# Substitutions in a helical minibinder against a PTS subunit IIA

Target, PTS sugar transporter subunit IIA from Solobacterium: MEGVFYRDLILHDFKVDNKDDCFEKLAEILNNLQYIDDKRIFIEKLYEREEEYSTSVGNYIAIPHCVCTSVNKPFISYARLVSPIEWKSSVSNCNEVLHVFLIGINENKESEHLQMLALLARNLMHEDFREKLFGANTEDEVFEMLKKIQEVK

Starting design, an 89-residue minibinder: NEKIKRKRERMKVEMGYLIKLVQSFLALLKKLIKLKEKRKENGDEEIEKEEEKIEKQAEEIEEEMEEVIEKIKKDEKELEKIIEEEEKQ

Computed backbone of the complex, before any changes:
Amino acid sequence: MEGVFYRDLILHDFKVDNKDDCFEKLAEILNNLQYIDDKRIFIEKLYEREEEYSTSVGNYIAIPHCVCTSVNKPFISYARLVSPIEWKSSVSNCNEVLHVFLIGINENKESEHLQMLALLARNLMHEDFREKLFGANTEDEVFEMLKKIQEVK
Amino acid sequence: NEKIKRKRERMKVEMGYLIKLVQSFLALLKKLIKLKEKRKENGDEEIEKEEEKIEKQAEEIEEEMEEVIEKIKKDEKELEKIIEEEEKQ
């Protein structure tokens, strides 16, 4: 199984004003690094998913994701925000978010990478995993911890 | 080619289902995080029972995701064979 975590998508000290700004800045990075072909379409698909049900899951974590043909290869990006922001949704209650896992999936490719999203989510259920991951001080440490998720199951 | 079209449409349906399973799993994660926070504040037998129920539901979804992934992989392999045969002609 090919990995979905990439070192250049682990971003600490990420400054954003709100959810809209977060999506815009992350999509710009993804587009510049060629993980997506069309920033506008990718952002539209993220909002379509958010309108169904907010992707904030509590404990300052959001898992925004979308299925979009503009995604060149599946990825999970991690952004550690400088300060918490409200994860506003028109259809559900807001939570404050500090940790953003942005997931891009191409529905016509690579079904096994959706299993990696579920594996990440299962690990995030465990307090000791969250404490170790969010307590890691460097992007390299975080990347290595996330890579271990891919290697173990 | 009608064989290629049918196979791609089937795979699109399978992928759509897999995506819905993943989204259902994420919803269970959200519920479980809330319940674990409540249990820290108040050790409660009813909360433990609800956590166990949600864990079982999550396991069932994970098993079904594996089954759907295997179906998609089989269809991908069959599609590759069909396309390869068309290219030889």
């Amino acid at each position: 199984m090919e990995g979905v975590f990439y070192r250049d998508l682990i971003l600490h000290d990420f400054k954003v004003d709100n959810k809209d700004d977060c999506f815009e800045k992350l999509a710009e990075i993804l587009n510049n690094l060629q993980y997506i072909d069309d920033k506008r379409i990718f952002i539209e698909k993220l909002y379509e998913r958010e309108e169904e049900y907010s992707t904030s899951v509590g404990n300052y974590i959001a898992i925004p994701h979308c299925v979009c043909t503009s995604v060149n290869k599946p990825f999970i990006s991690y952004a550690r925000l400088v300060s918490p922001i409200e994860w506003k949704s028109s259809v559900s209650n807001c939570n404050e978010v500090l940790h953003v896992f942005l997931i891009g999936i191409n529905e016509n490719k690579e079904s096994e990478h959706l299993q990696m999203l579920a594996l990440l989510a299962r690990n995030l259920m465990h307090e000791d995993f969250r404490e170790k991951l969010f307590g890691a001080n460097t992007e390299d440490e975080v990347f290595e911890m996330l890579k271990k998720i891919q290697e173990v199951k | 080619n009608e064989k290629i079209k049918r196979k791609r449409e089937r795979m699109k349906v399978e992928m759509g289902y897999l995506i819905k399973l993943v989204q259902s799993f994420l919803a269970l994660l959200k519920k479980l995080i809330k319940l674990k926070e409540k249990r820290k504040e108040n050790g409660d037998e009813e909360i433990e029972k609800e956590e166990e129920k949600i864990e079982k539901q999550a396991e069932e979804i994970e098993e079904e995701m594996e089954e759907v992934i295997e179906k998609i992989k089989k269809d991908e392999k069959e599609l590759e064979k069909i396309i390869e045969e068309e290219e030889k002609q």

The binder lay against the target with two helices. Helix 1 ran from target S111 and L114, across a hydrophobic surface including L117, A121 and M125, to a loop carrying V57 and N59. Helix 2 packed near target S111, Q115 and A118 and formed salt bridges with target E112 and R122. All structures and effects described here were model predictions, and none was tested by experiment.

## The helix 2 edge and the middle of helix 1

The first variant, E66K, was predicted to bind about as tightly as the starting design, which remained the running best. Binder E66, on helix 2, only grazed target Q115, and lysine did the same. Reversing a charge probably mattered little beside a neutral side chain at the margin of the interface.

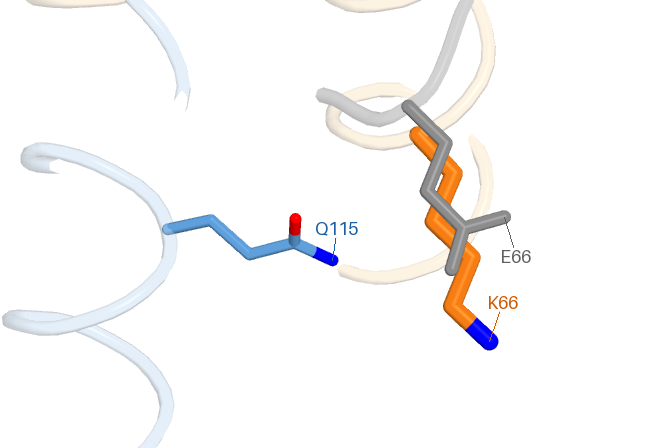
Binder substitution E66K beside target Q115, with the old side chain in gray, the new one in orange and the target in blue. These views use one predicted model apiece and draw its polar contacts as dashes; the description keeps to bonds found in a majority of the models.

L26I/K30Q, both on helix 1, was computed to be neutral and was not kept. Binder L26 had rested against target I63, and isoleucine reached L117 as well. At binder position 30, glutamine moved a hydrogen bond from the backbone of target S56 to that of S54, stayed against V57 and added V91, which binder K34 now also met. The additional contacts brought no evident net benefit, although the two substitutions could not be judged separately.

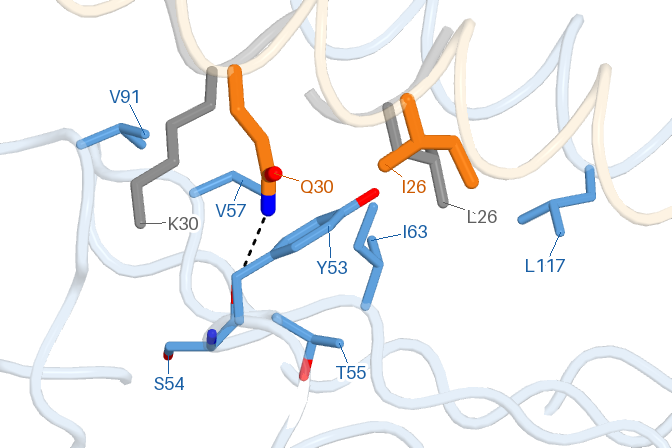
Binder substitutions L26I/K30Q with target S54, V57, I63, V91 and L117.

## Charged pairs and the ends of the site

K40E left predicted binding essentially unchanged, and the running best stood. Binder K40, late in helix 1, had formed a salt bridge with target E127, whereas glutamate put two negative charges close together. Tolerance of this reversal suggested that the pair contributed little, as is common for peripheral charges screened by water.

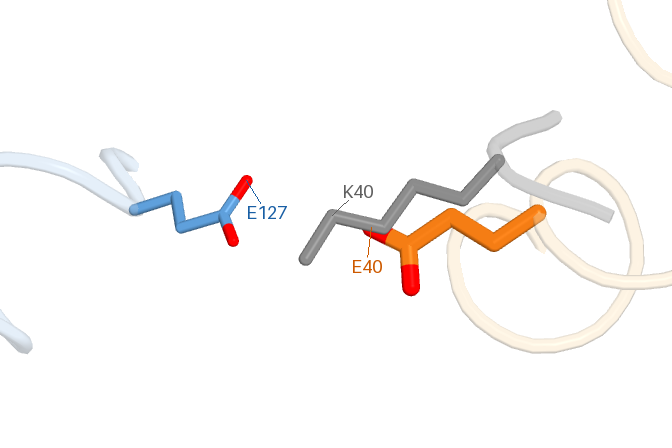
Binder substitution K40E beside target E127.

E55A was computed to be unfavorable and was dropped. Binder E55, on helix 2, had joined E62 in pairing with target R122. Alanine could not make that salt bridge, and the variant could not be placed reliably on the target, so its contacts were unknown. This charge pair appeared to matter more than the one at binder K40, perhaps because it helped hold helix 2 in position.

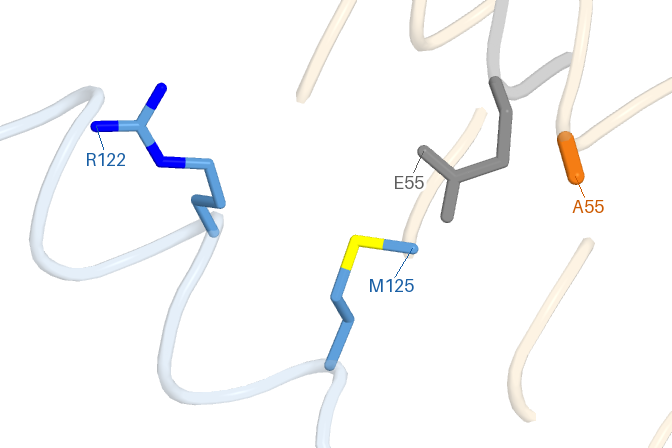
Binder substitution E55A with target R122 and M125.

The variant L18M/E37F was predicted to bind more weakly than the running best and was set aside. On helix 1, binder L18 had packed against target S111 and L114, while binder E37 had hydrogen-bonded to target N59. No dependable arrangement emerged for the new complex. A more flexible methionine may have loosened the packing, and a phenylalanine side chain could not replace the hydrogen bond, but neither substitution could be singled out as the cause.

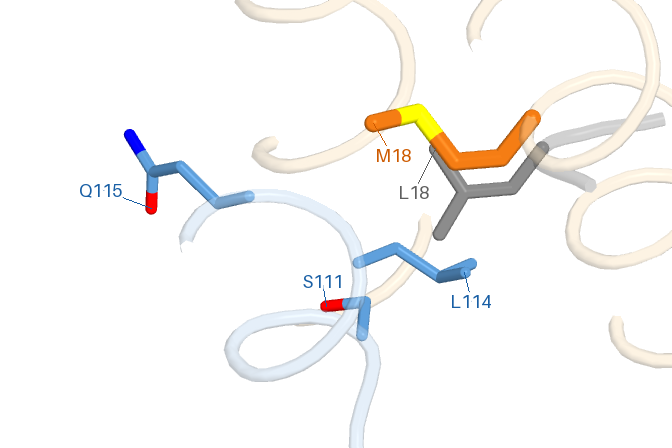
Binder substitution L18M, from L18M/E37F, with target S111, L114 and Q115.

## Helix 1 along the target loop and hydrophobic surface

K30R made no appreciable difference to computed binding, so lysine stayed. Arginine preserved the hydrogen bond to the backbone of target S56 and the packing against V57, and it added a bond to the S54 backbone. Binder I33 also picked up target G58. Exposed hydrogen bonds compete with water, which may be why the broader reach of the guanidinium group offered no advantage.

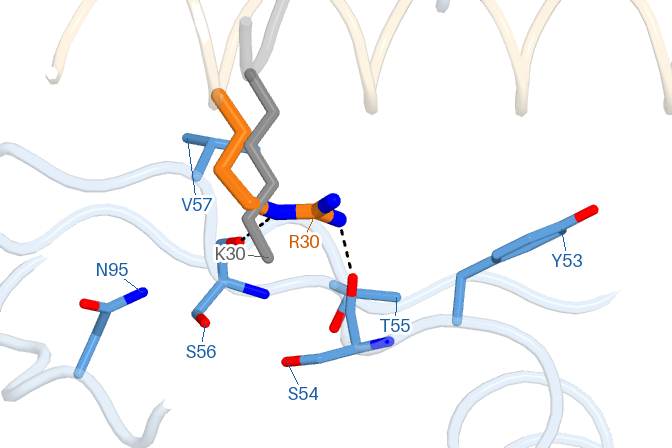
Binder substitution K30R along target Y53, S54, T55, S56 and V57.

With I33F, the binder was predicted to bind far more tightly, and this variant became the running best. Binder I33 had touched target V57 and N59. Phenylalanine kept both and extended to G58, I61, L124 and R130, suggesting that its broad, flat ring filled a recess between the loop and the neighboring helical surface. Binder L29 also gained contact with target L124. The salt bridge between binder K40 and target E127 disappeared, consistent with the earlier sign that it was dispensable.

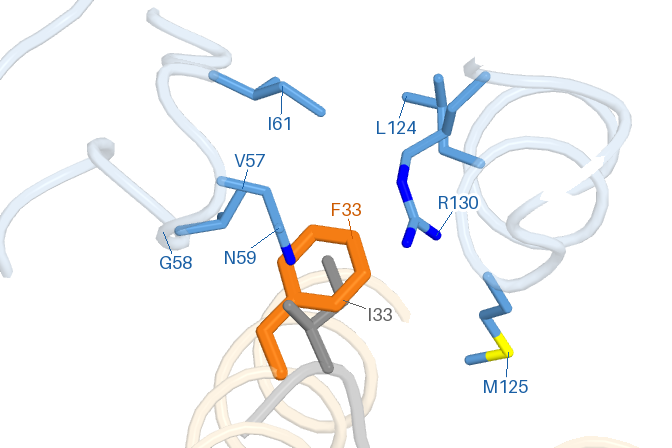
Binder substitution I33F among target V57, G58, N59, I61, L124 and R130.

L28V, made on the I33F design, was computed to be unfavorable and was not carried forward. Binder L28 had only brushed target M125, and the shorter valine made no lasting contact. Losses appeared elsewhere along helix 1, where binder L18, V22 and F25 parted from target S111, L114 and A118, respectively. Valine is branched close to the backbone and suits a helix less well than leucine, so it may have disturbed how the whole helix sat.

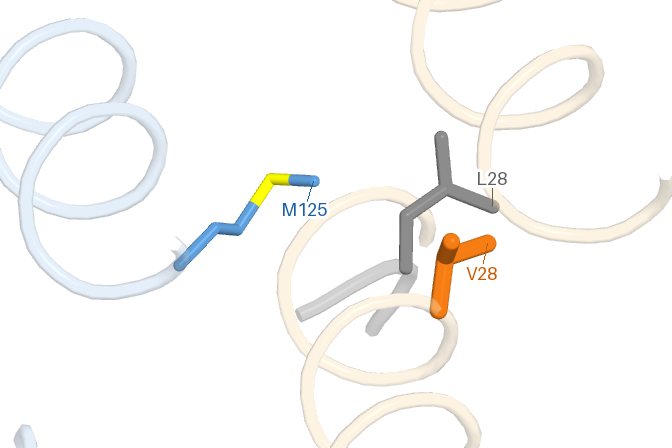
Binder substitution L28V beside target M125.

Predicted binding was much weaker for K12A/F33N, and the running best was retained. Binder K12, early in helix 1, had no persistent target partner, whereas F33 had spanned the recess around target V57, I61 and L124. The variant's position on the target was too uncertain to assign contacts. Replacing a well-packed ring with a small polar amide was the likelier cause, although a contribution from K12A could not be excluded.

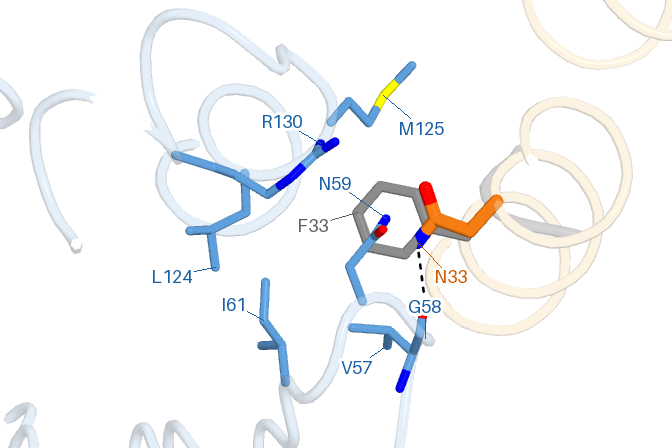
Binder substitution F33N, from K12A/F33N, among target V57, G58, N59, I61, L124 and R130.

V22A was computed to be favorable and joined I33F in the running best. Binder V22, on helix 1, had packed against target L114 and L117, and alanine touched the same residues, so the contacts did not explain the gain. The stronger helical preference of alanine, or relief of crowding against the two leucines, may have contributed.

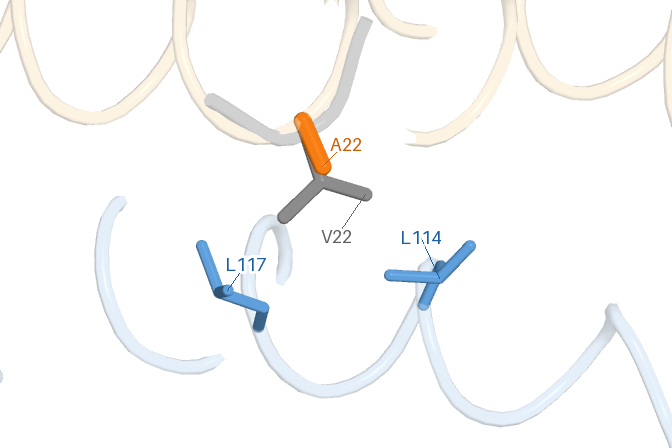
Binder substitution V22A against target L114 and L117.

## The contact face of helix 2

The variant E59D was predicted to bind much like the running best and was not adopted. Binder E59 had lain at the limit of contact with target R122, and aspartate formed a salt bridge with it, while binder M65 lost its packing against target Q115. These changes may have offset each other, or an arginine that already had acidic partners may have gained little from another.

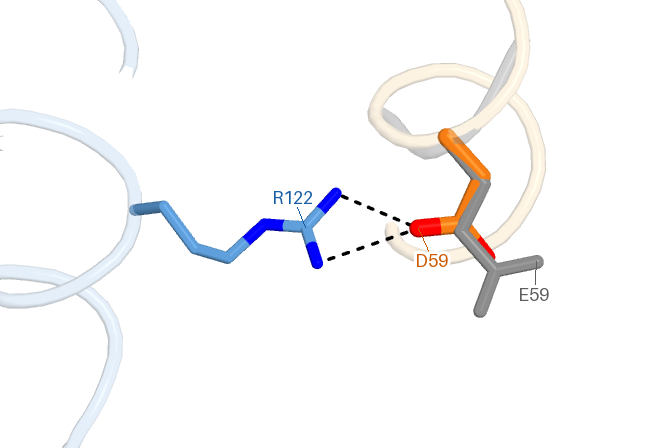
Binder substitution E59D beside target R122.

For K73Q the computed effect was negligible, and lysine was kept. The salt bridge from binder K73 to target E112 became a hydrogen bond from glutamine. A neutral donor apparently served about as well as a positive charge at this end of the interface.

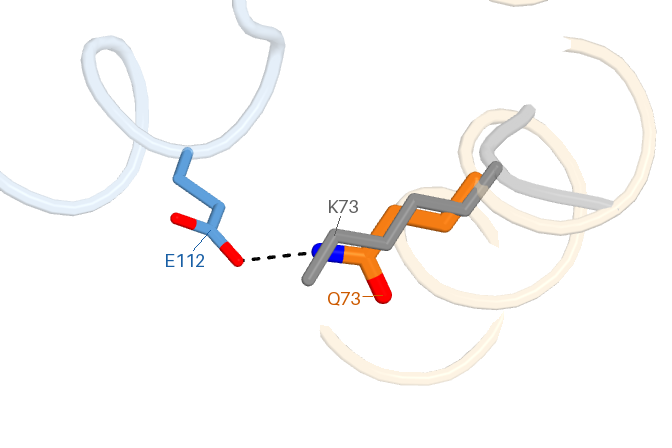
Binder substitution K73Q beside target E112.

I72L came out level with the running best in predicted binding and did not replace it. Both side chains rested on target S111. This contact with a small residue seemed indifferent to where the hydrophobic side chain branched.

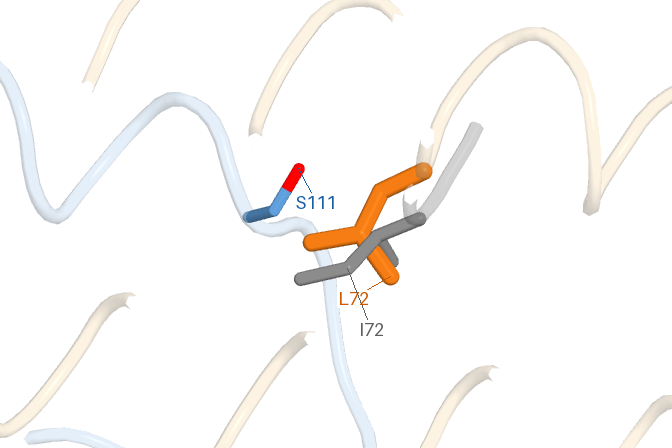
Binder substitution I72L beside target S111.

## The loop-facing side of helix 1

F33A was computed to be strongly unfavorable, and phenylalanine stayed. In the running best, binder F33 lay against target V57, G58, N59, I61 and R130. Alanine reached only G58, and the binder shifted on the target. This variant isolated the loss of the ring. Together with the isoleucine and asparagine results, it suggested that the position needed a large nonpolar surface to fill the recess and anchor the helix.

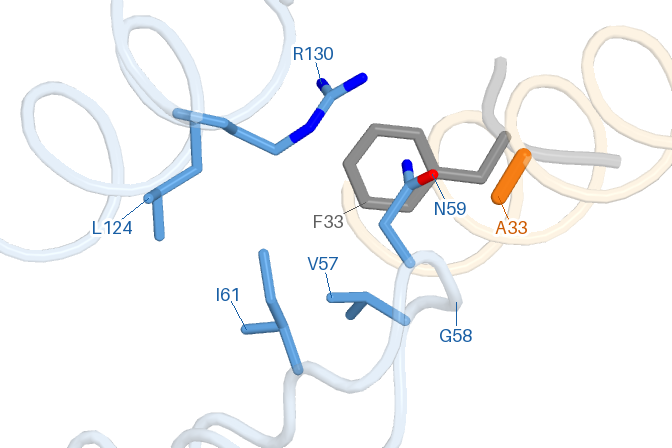
Binder substitution F33A among target V57, G58, N59, I61, L124 and R130.

L26V/A27I was predicted to bind more tightly and became the running best. Binder L26 had packed against target I63 and L117, while A27 had made no stable contact. Afterward, both V26 and I27 lay against target Y53, whose aromatic ring plausibly offered a good surface for branched aliphatic side chains. Binder A58 and E62 gained packing against target R122, and binder F25 lost target M125. Because the substitutions were made together, neither the smaller residue at 26 nor the larger one at 27 could take the credit alone.

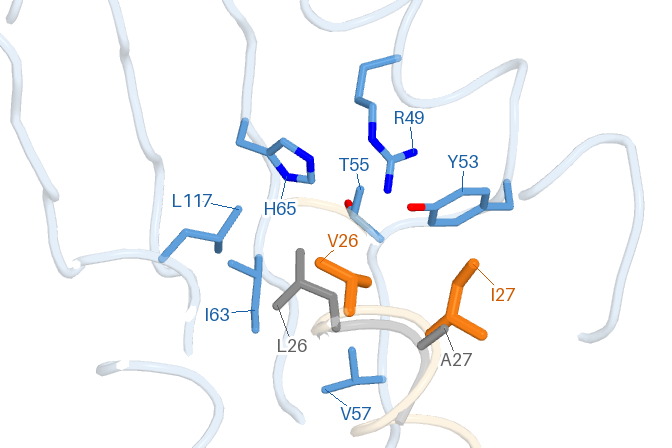
Binder substitutions L26V/A27I with target R49, Y53, I63, H65 and L117.

## The whole interface

The best design overall carried V22A/L26V/A27I/I33F. It was predicted to bind far more tightly than the starting design, and its interface was modelled with confidence.

Final design: NEKIKRKRERMKVEMGYLIKLAQSFVILLKKLFKLKEKRKENGDEEIEKEEEKIEKQAEEIEEEMEEVIEKIKKDEKELEKIIEEEEKQ

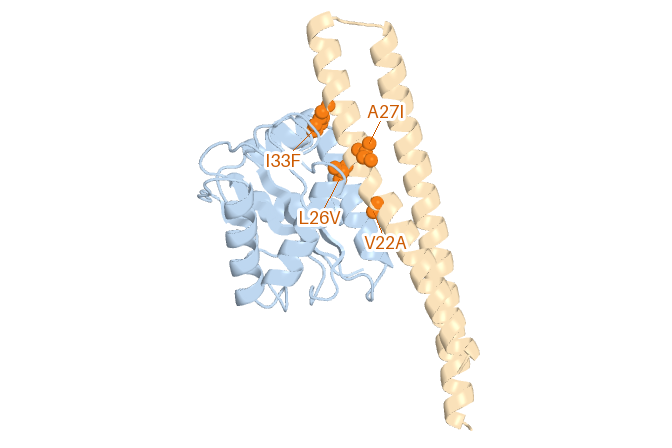
The final complex, with the target in pale blue, the binder in pale orange and the side chains that differ from the start as orange spheres.

The predictions favored a long hydrophobic face on helix 1, anchored by phenylalanine at binder position 33 against target V57, G58, N59, I61 and R130. They also favored a small alanine at binder 22, opposite target L114, and the pairing of valine and isoleucine at binder 26 and 27 against target Y53. Binder F25, L29 and L32 covered the target surface around A121 and M125, although these positions were never varied. On helix 2, the predictions favored keeping an acidic side chain at binder 55 to pair with target R122, alongside binder E62.

They argued against a small or polar residue at binder 33, alanine at 55, valine at 28 and the combination L18M/E37F. Charge reversals at binder 40 and 66, additional polar bonds at 30 and 59, and mild substitutions at 72 and 73 made little computed difference. Predicted binding to this target improved when nonpolar side chains on helix 1 were resized, some larger and some smaller, with the salt bridges to target R122 left in place.